# A minibinder against the ATP synthase epsilon chain

The binder covers a patch of β-strands and adjoining loops on the ATP synthase epsilon chain of *Campylobacter hominis*, where nonpolar side chains and threonines lie among a few charged residues.

Target sequence: MDKLFLEIVTPEGEIFANDVKSVQVPGCEGEFGILPRHATLVTTLNAGVIEVINLDGTKDMIAIDDGGCIKVAEDKTTILANGAVYIGGSNESEIAISLQKAKELVKSMSSNTIVYATTIAKIDEQVRQK

Starting minibinder, 94 residues: SNGVRIDIMRLVRKIYRLAKRLARRERPEALKALEEGEEEYLHTIKNDPRLTAKDVTDLGFYALFELEDFLTKEEKREALRDLRRYREKYKHEN

A model of the two together, with the target as the first chain:
């Protein structure tokens, strides 16, 4: 099975470290996806949502603030982020709490009102589709 | 701003110092490249007038990625804590 190793690291520690099918990130020039055997690159990330497709087909979403960077390398992909919030939980209450934390993270660090509003709408839509 | 450049140059010097310490023990052939890389980052951060505050902190991220094989997990996390603090400190500057 084609896979890539994804690691997401914040000052508090690794918040994600697994083999995955793909990851989509909010790059500085637009959203783009990383698949296995992607060419190497290093670039910065905007505030937004990282979307992970796990090996079993389930999705994970991680909100990040403005201040992240990604390195795609031969053996792994590493995201370094100033702050990140995993969006999820085992019930509607936990999901709602994590969603609110993600929105606050993006709001507190974003200086661009359009980027903030677009990011919030995307988070809301992705949670509805879970 | 002159403050963000001073802070990020201090960070770059710190992580390159850690990387060179490891290189002296385990990879002495890398020392020349590390010293050249450090000089290039410091020169750019100090002297390129086009860099915004965000550009300067982004260079801190790039330097950290370049050195990741020379730093422990804890050293990388400490550098990230510094970068987060500086990004927040200068978030309203050009």
């Amino acid at each position: 099975m084609d896979k890539l190793f994804l690691e997401i690291v914040t000052p508090e520690g690794e918040i994600f470290a697994n083999d995955v099918k793909s990851v989509q990130v909010p790059g500085c020039e637009g959203e783009f996806g990383i698949l296995p055997r992607h060419a190497t690159l290093v670039t910065t990330l905007n505030a937004g949502v990282i979307e992970v497709i796990n090996l079993d087909g389930t999705k994970d979403m991680i909100a990040i603030d403005d201040g992240g960077c990604i390195k795609v390398a031969e053996d792994k992909t590493t995201i370094l982020a100033n702050g990140a919030v995993y969006i999820g939980g085992s019930n509607e209450s936990e999901i709602a709490i994590s969603l609110q934390k993600a929105k606050e993270l993006v709001k507190s660090m974003s200086s661009n009102t359009i980027v903030y509003a677009t990011t919030i709408a995307k988070i809301d839509e992705q949670v509805r589709q879970k | 701003s002159n403050g963000v450049r001073i802070d990020i140059m201090r960070l770059v010097r710190k992580i390159y110092r850690l990387a060179k310490r490891l290189a002296r023990r385990e990879r002495p052939e890398a020392l020349k490249a590390l010293e050249e890389g450090e000089e290039e980052y410091l020169h750019t951060i100090k002297n390129d007038p086009r860099l915004t505050a965000k550009d300067v902190t982004d260079l801190g991220f790039y330097a950290l990625f370049e050195l990741e094989d020379f730093l422990t997990k804890e050293e990388k996390r400490e550098a990230l804590r510094d970068l987060r603090r500086y990004r927040e400190k200068y978030k309203h500057e050009n």

The binder's third helix lays Phe61, Tyr62 and Phe65 across a surface that includes target Val42, Cys69 and Leu80. Its fourth helix covers the target loop around Pro11. All structures and outcomes here are computed predictions, with no binding measurements behind them. Each variant is built on and compared with the working design, the best one so far.

## Y62N+R77W

Y62N+R77W greatly underperforms the start in silico. Binder Tyr62 originally rests on target Val42 and Cys69, while binder Arg77 hydrogen-bonds to the backbone of target Pro11 and Glu12. The variant cannot be placed reliably, so its contacts are unknown and neither edit can be blamed alone.

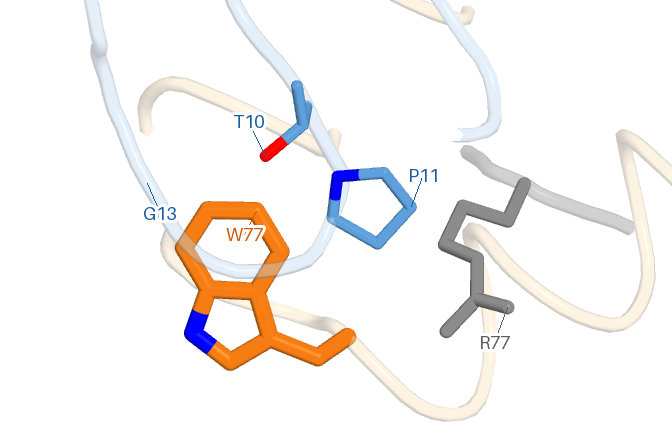
R77W near target Thr10, Pro11 and Gly13, with the old binder laid onto the new pose, the old side chain gray, the new one orange and target residues blue. Each close-up shows one of several predicted models, with close polar atoms joined by dashes; the description keeps to bonds found in a majority of the models.

## F61T

F61T leaves predicted affinity about the same. Binder Phe61 spans target Gly67, Cys69 and Leu80, whereas threonine reaches only Cys69. The ring appears dispensable, though new salt bridges from binder Lys73 may compensate.

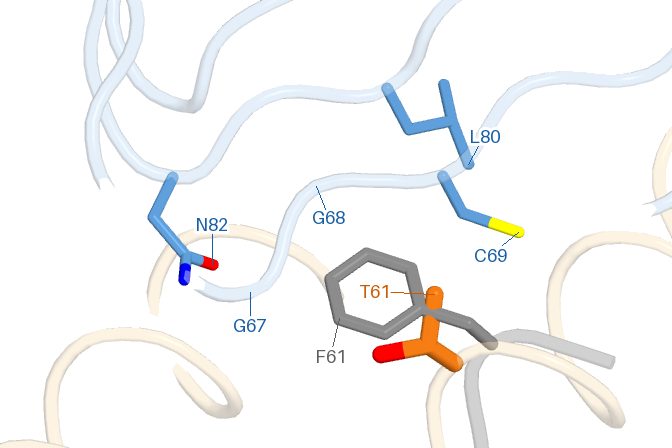
F61T beside target Gly67, Cys69 and Leu80.

## E68D+K91S

The predicted effect of E68D+K91S is negative, and the start remains the working design. Both edits are in binder loops: Glu68 forms a salt bridge with target Lys71, and Lys91 only grazes the target. The shorter aspartate might reach its partner less easily, but the new pose is uncertain and the edits are not separated.

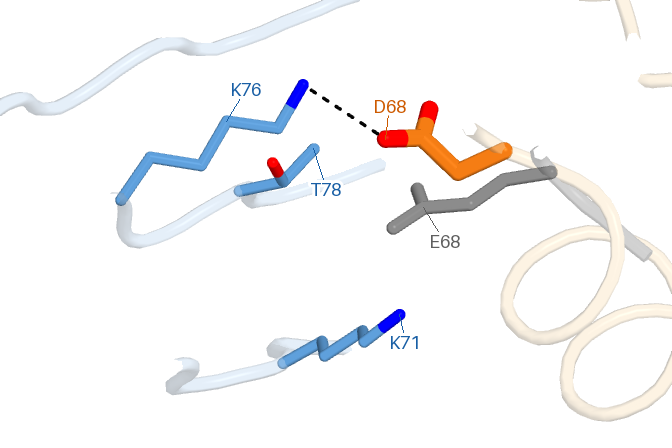
E68D near target Lys71, Lys76 and Thr78.

## E68V+R77I

With E68V+R77I, the modelled interaction gets much stronger, and this becomes the working design. Binder Val68 trades the salt bridge for contact with target Thr78 and Leu80, while binder Asp69 pairs with target Lys71 and Lys76. Binder Ile77 gives up arginine's hydrogen bonds but stays against target Gly13. Adding nonpolar contact while a neighbor takes over the charge pairing may explain the gain, which belongs to both edits together.

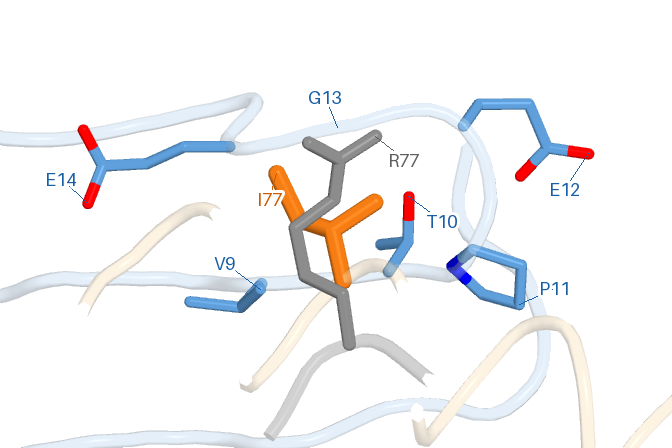
R77I beside the target stretch from Val9 to Glu14.

## F65A

Predicted affinity rises with F65A, which is carried forward. In the third helix, binder Phe65 touches target Val42, Cys69, Ile70, Lys71 and Leu80, while alanine keeps only Cys69. Binder Tyr62 shifts from target Cys69 to Val42 and Thr43. Lost contacts do not themselves explain a gain, but removing the ring may let the helix sit better on the strands.

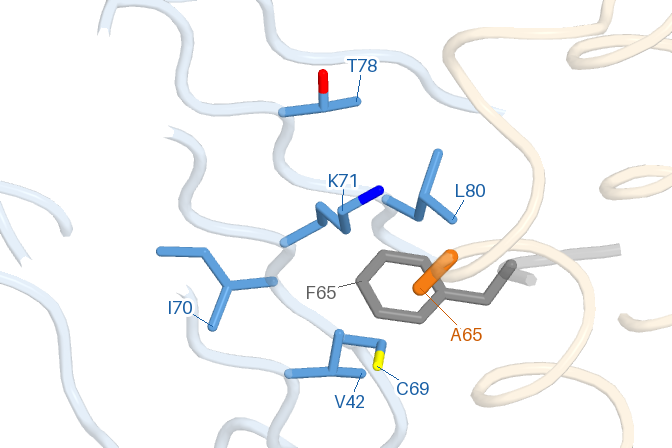
F65A among target Val42, Cys69, Lys71 and Leu80.

## K54R+I77N+R81Y

K54R+I77N+R81Y is level with the working design by the score and is set aside. Binder Arg54, in the third helix, turns a marginal contact with target Asp66 into a salt bridge. In the fourth, Asn77 loosens contact with target Pro11 and Gly13, and Tyr81 touches Pro11 without arginine's hydrogen bond to its backbone. Gains and losses may cancel.

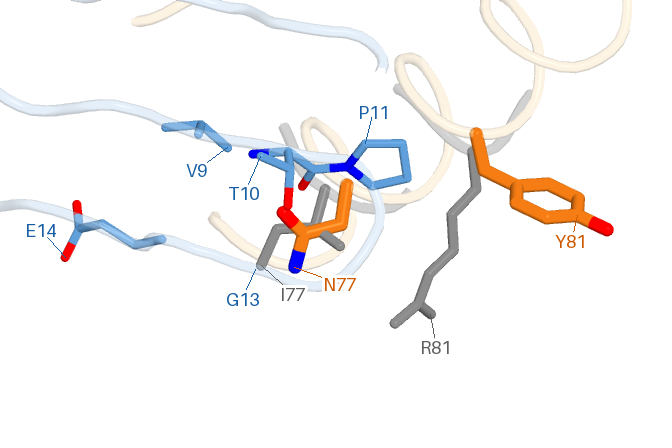
I77N and R81Y near target Val9, Pro11 and Gly13.

## L18I+E66Y+E74R

L18I+E66Y+E74R has a neutral predicted effect and is not kept. Binder Tyr66, in the third helix, leans on target Val42 and makes a backbone hydrogen bond to target Lys71, both of which glutamate only brushes. Binder positions 18 and 74 have no stable target contact before or after.

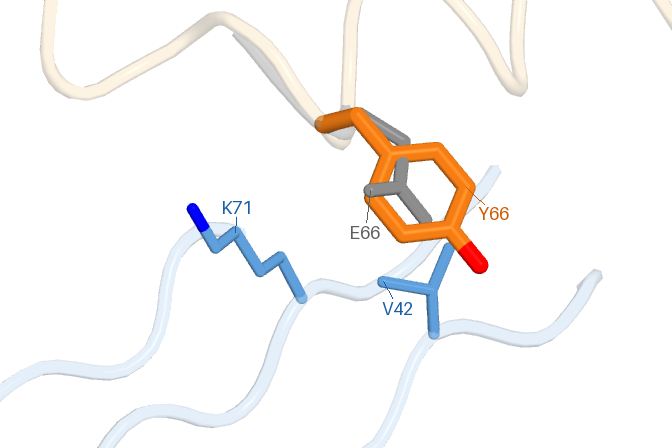
E66Y beside target Val42 and Lys71.

## K76R+R87Y

The modelled interaction holds steady with K76R+R87Y, so the working design stands. In the fourth helix, binder Arg76 preserves both a salt bridge to target Glu7 and a like-charge approach to target Lys76. Binder Tyr87 lies against target Asp66 and Gly67 and, like the arginine it replaces, hydrogen-bonds to Asp66.

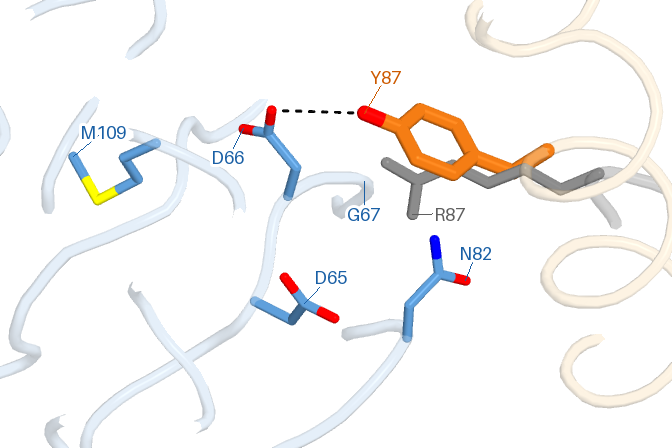
R87Y near target Asp65, Asp66 and Gly67.

## I77V

I77V performs about the same in silico, and isoleucine stays. Either binder residue meets target Pro11 and Gly13, suggesting that the extra methyl group adds little.

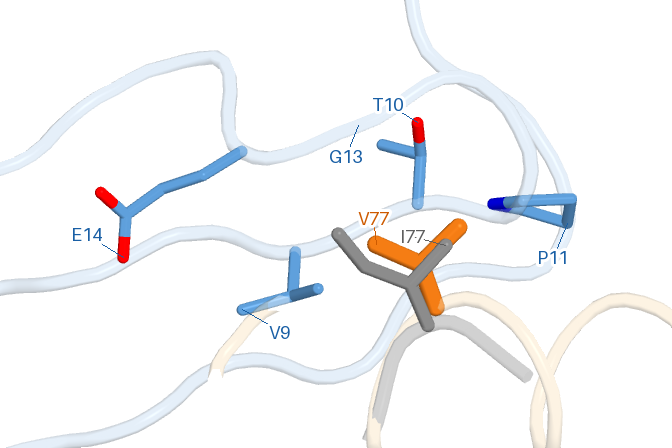
I77V beside target Pro11 and Gly13.

## L80M

Predicted affinity hardly moves with L80M, which is not adopted. The binder's Leu80, in the fourth helix, contacts target Val9, Thr10, Pro11 and Leu80. Methionine exchanges Val9 and Thr10 for target Ala81, apparently an equivalent nonpolar fit.

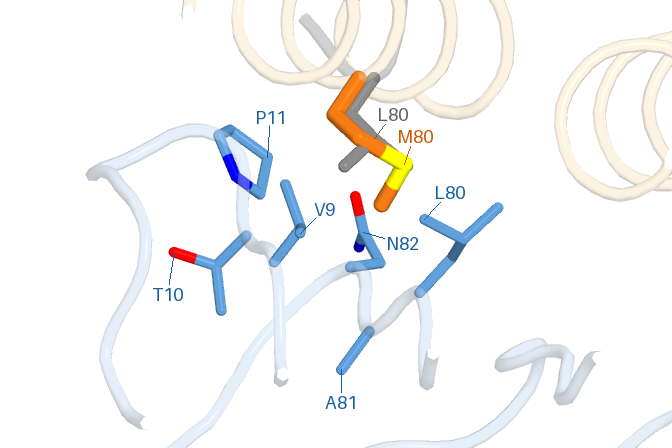
L80M among target Val9, Pro11, Leu80 and Ala81.

## V68H

V68H ties with the working design by the score, and valine is retained. Binder His68 keeps valine's contacts with target Lys71 and Thr78, loses target Leu80 and adds a hydrogen bond to Thr78. The polar contact may offset the nonpolar one lost.

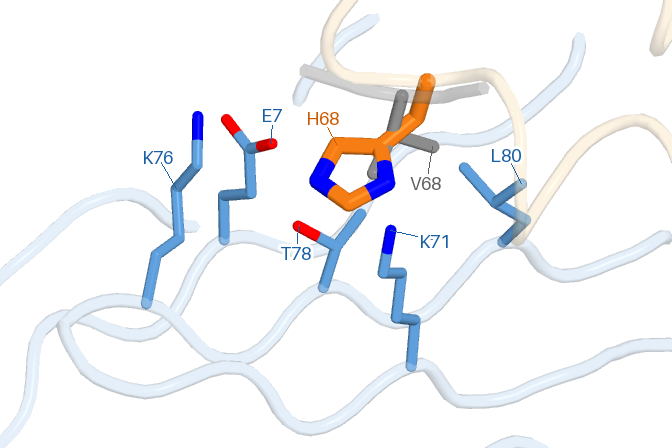
V68H near target Lys71, Thr78 and Leu80.

## F61L+I77Y

F61L+I77Y makes little difference in silico and is left behind. Binder Leu61 reaches target Gly68 and Leu80 as well as the Cys69 that phenylalanine touches. Binder Tyr77 swaps target Pro11 for Val9 and keeps Gly13. Both sites seem to accept varied shapes.

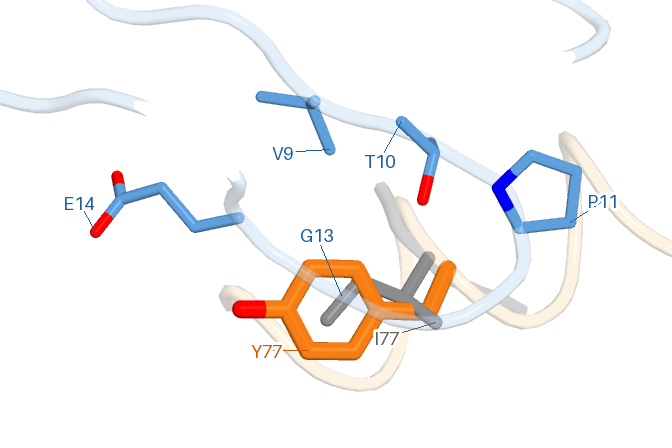
I77Y beside target Val9, Pro11 and Gly13.

## R5K+Y16F+E66F

For R5K+Y16F+E66F the predicted effect is negligible, and the working design is unchanged. Binder positions 5 and 16, in the first helix, make no lasting contact with the target. Binder Phe66 engages target Val42 and Lys71 as tyrosine does, again without evident benefit.

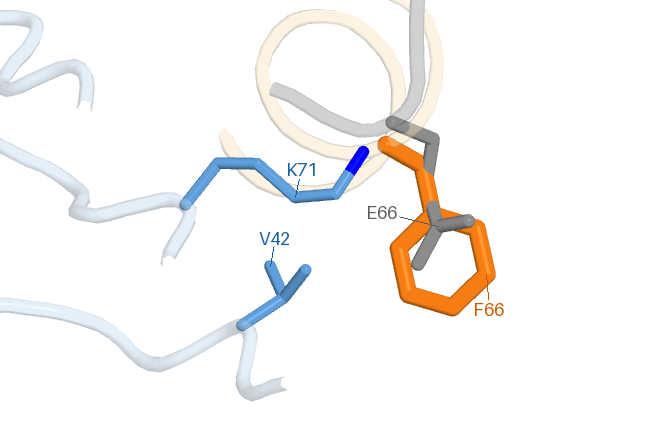
E66F beside target Val42 and Lys71.

## Y62F+K73F+R84N

Y62F+K73F+R84N is slightly superior by the score and becomes the working design. Binder Phe62 covers target Val42, Thr43 and Thr44 just as tyrosine does, so the hydroxyl looks unnecessary. In the fourth helix, binder Phe73 meets target Val9 and Gly13, whereas lysine lies against target Glu14. Binder Asn84 abandons arginine's contacts with target Pro11, Glu12 and Asn82 and hydrogen-bonds to the backbone of target Gly67. The small gain cannot be assigned to any one edit.

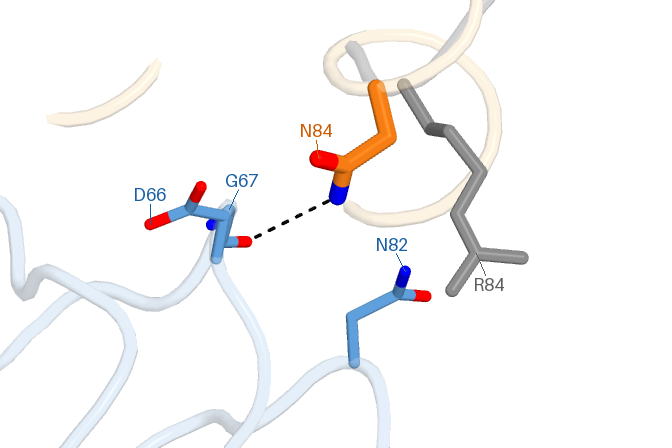
R84N near target Asp66, Gly67 and Asn82, with the old binder laid onto the new pose.

## F61M+R81K

F61M+R81K leaves the modelled interaction about as strong and is not carried forward. Binder Met61 keeps target Cys69 and trades target Thr44 and Gly67 for Leu80. Binder Lys81 settles against target Pro11, which arginine only skims in the working design.

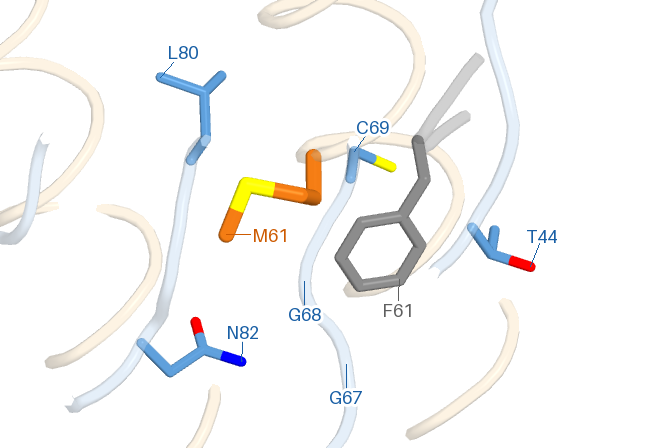
F61M among target Thr44, Gly67, Cys69 and Leu80.

## F61M

F61M alone also matches the working design in silico, so phenylalanine stays. Binder Met61 again touches target Cys69 and Leu80. This suggests that neither edit in the preceding pair masks a sizeable effect of the other.

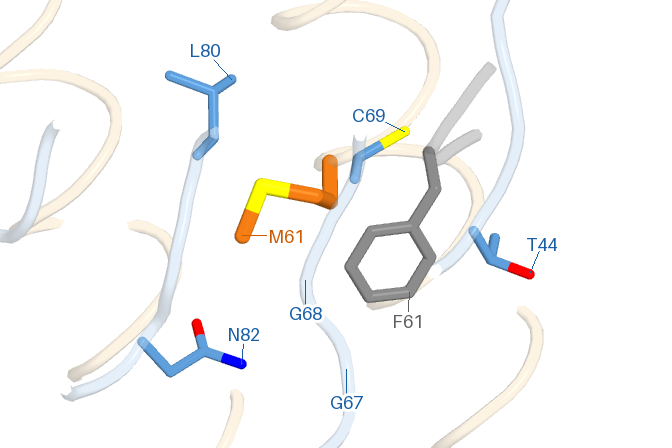
F61M beside target Thr44, Cys69 and Leu80.

## The best design and what the target favors

The best design carries Y62F+F65A+E68V+K73F+R77I+R84N. It far outperforms the start in silico, and its interface is predicted with confidence.

Final sequence: SNGVRIDIMRLVRKIYRLAKRLARRERPEALKALEEGEEEYLHTIKNDPRLTAKDVTDLGFFALAELVDFLTFEEKIEALRDLNRYREKYKHEN

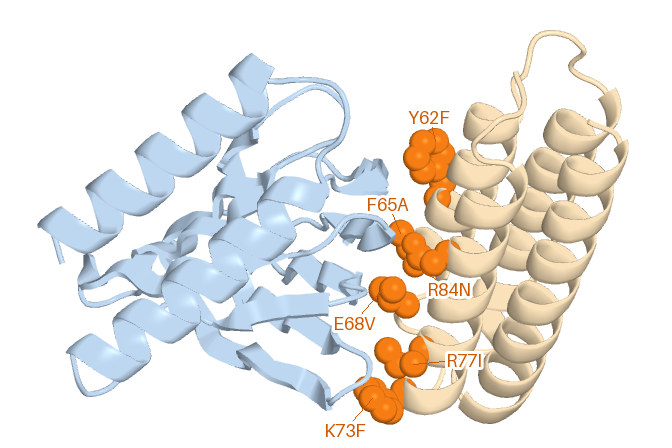
The whole final complex, with the target pale blue, the binder pale orange and side chains that differ from the start as orange spheres.

The predictions favor a largely nonpolar binder face with polar contacts around it. On the third helix, they support an aromatic ring at binder position 62 over target Val42 to Thr44, Leu64 against target Leu80, and a small residue at 65 facing target Cys69. Alanine at 65 is the only improvement traced to a single edit. In the following binder loop, valine or histidine suits position 68 beside target Thr78, while Asp69 supplies a salt bridge to target Lys76.

On the binder's fourth helix, Phe73 and Ile77 cover the target stretch from Val9 to Gly13, leucine or methionine at 80 meets target Leu80, and Asn84 hydrogen-bonds to target Gly67. The support for Phe73 and Asn84 is slight and shared with Phe62. Binder positions 61 and 77 tolerate varied side chains, and aromatic rings at 66 bring no apparent gain.

The predictions argue against a bulky phenylalanine at binder position 65, against restoring the charged pair Glu68 and Arg77, and against the combinations Y62N+R77W and E68D+K91S.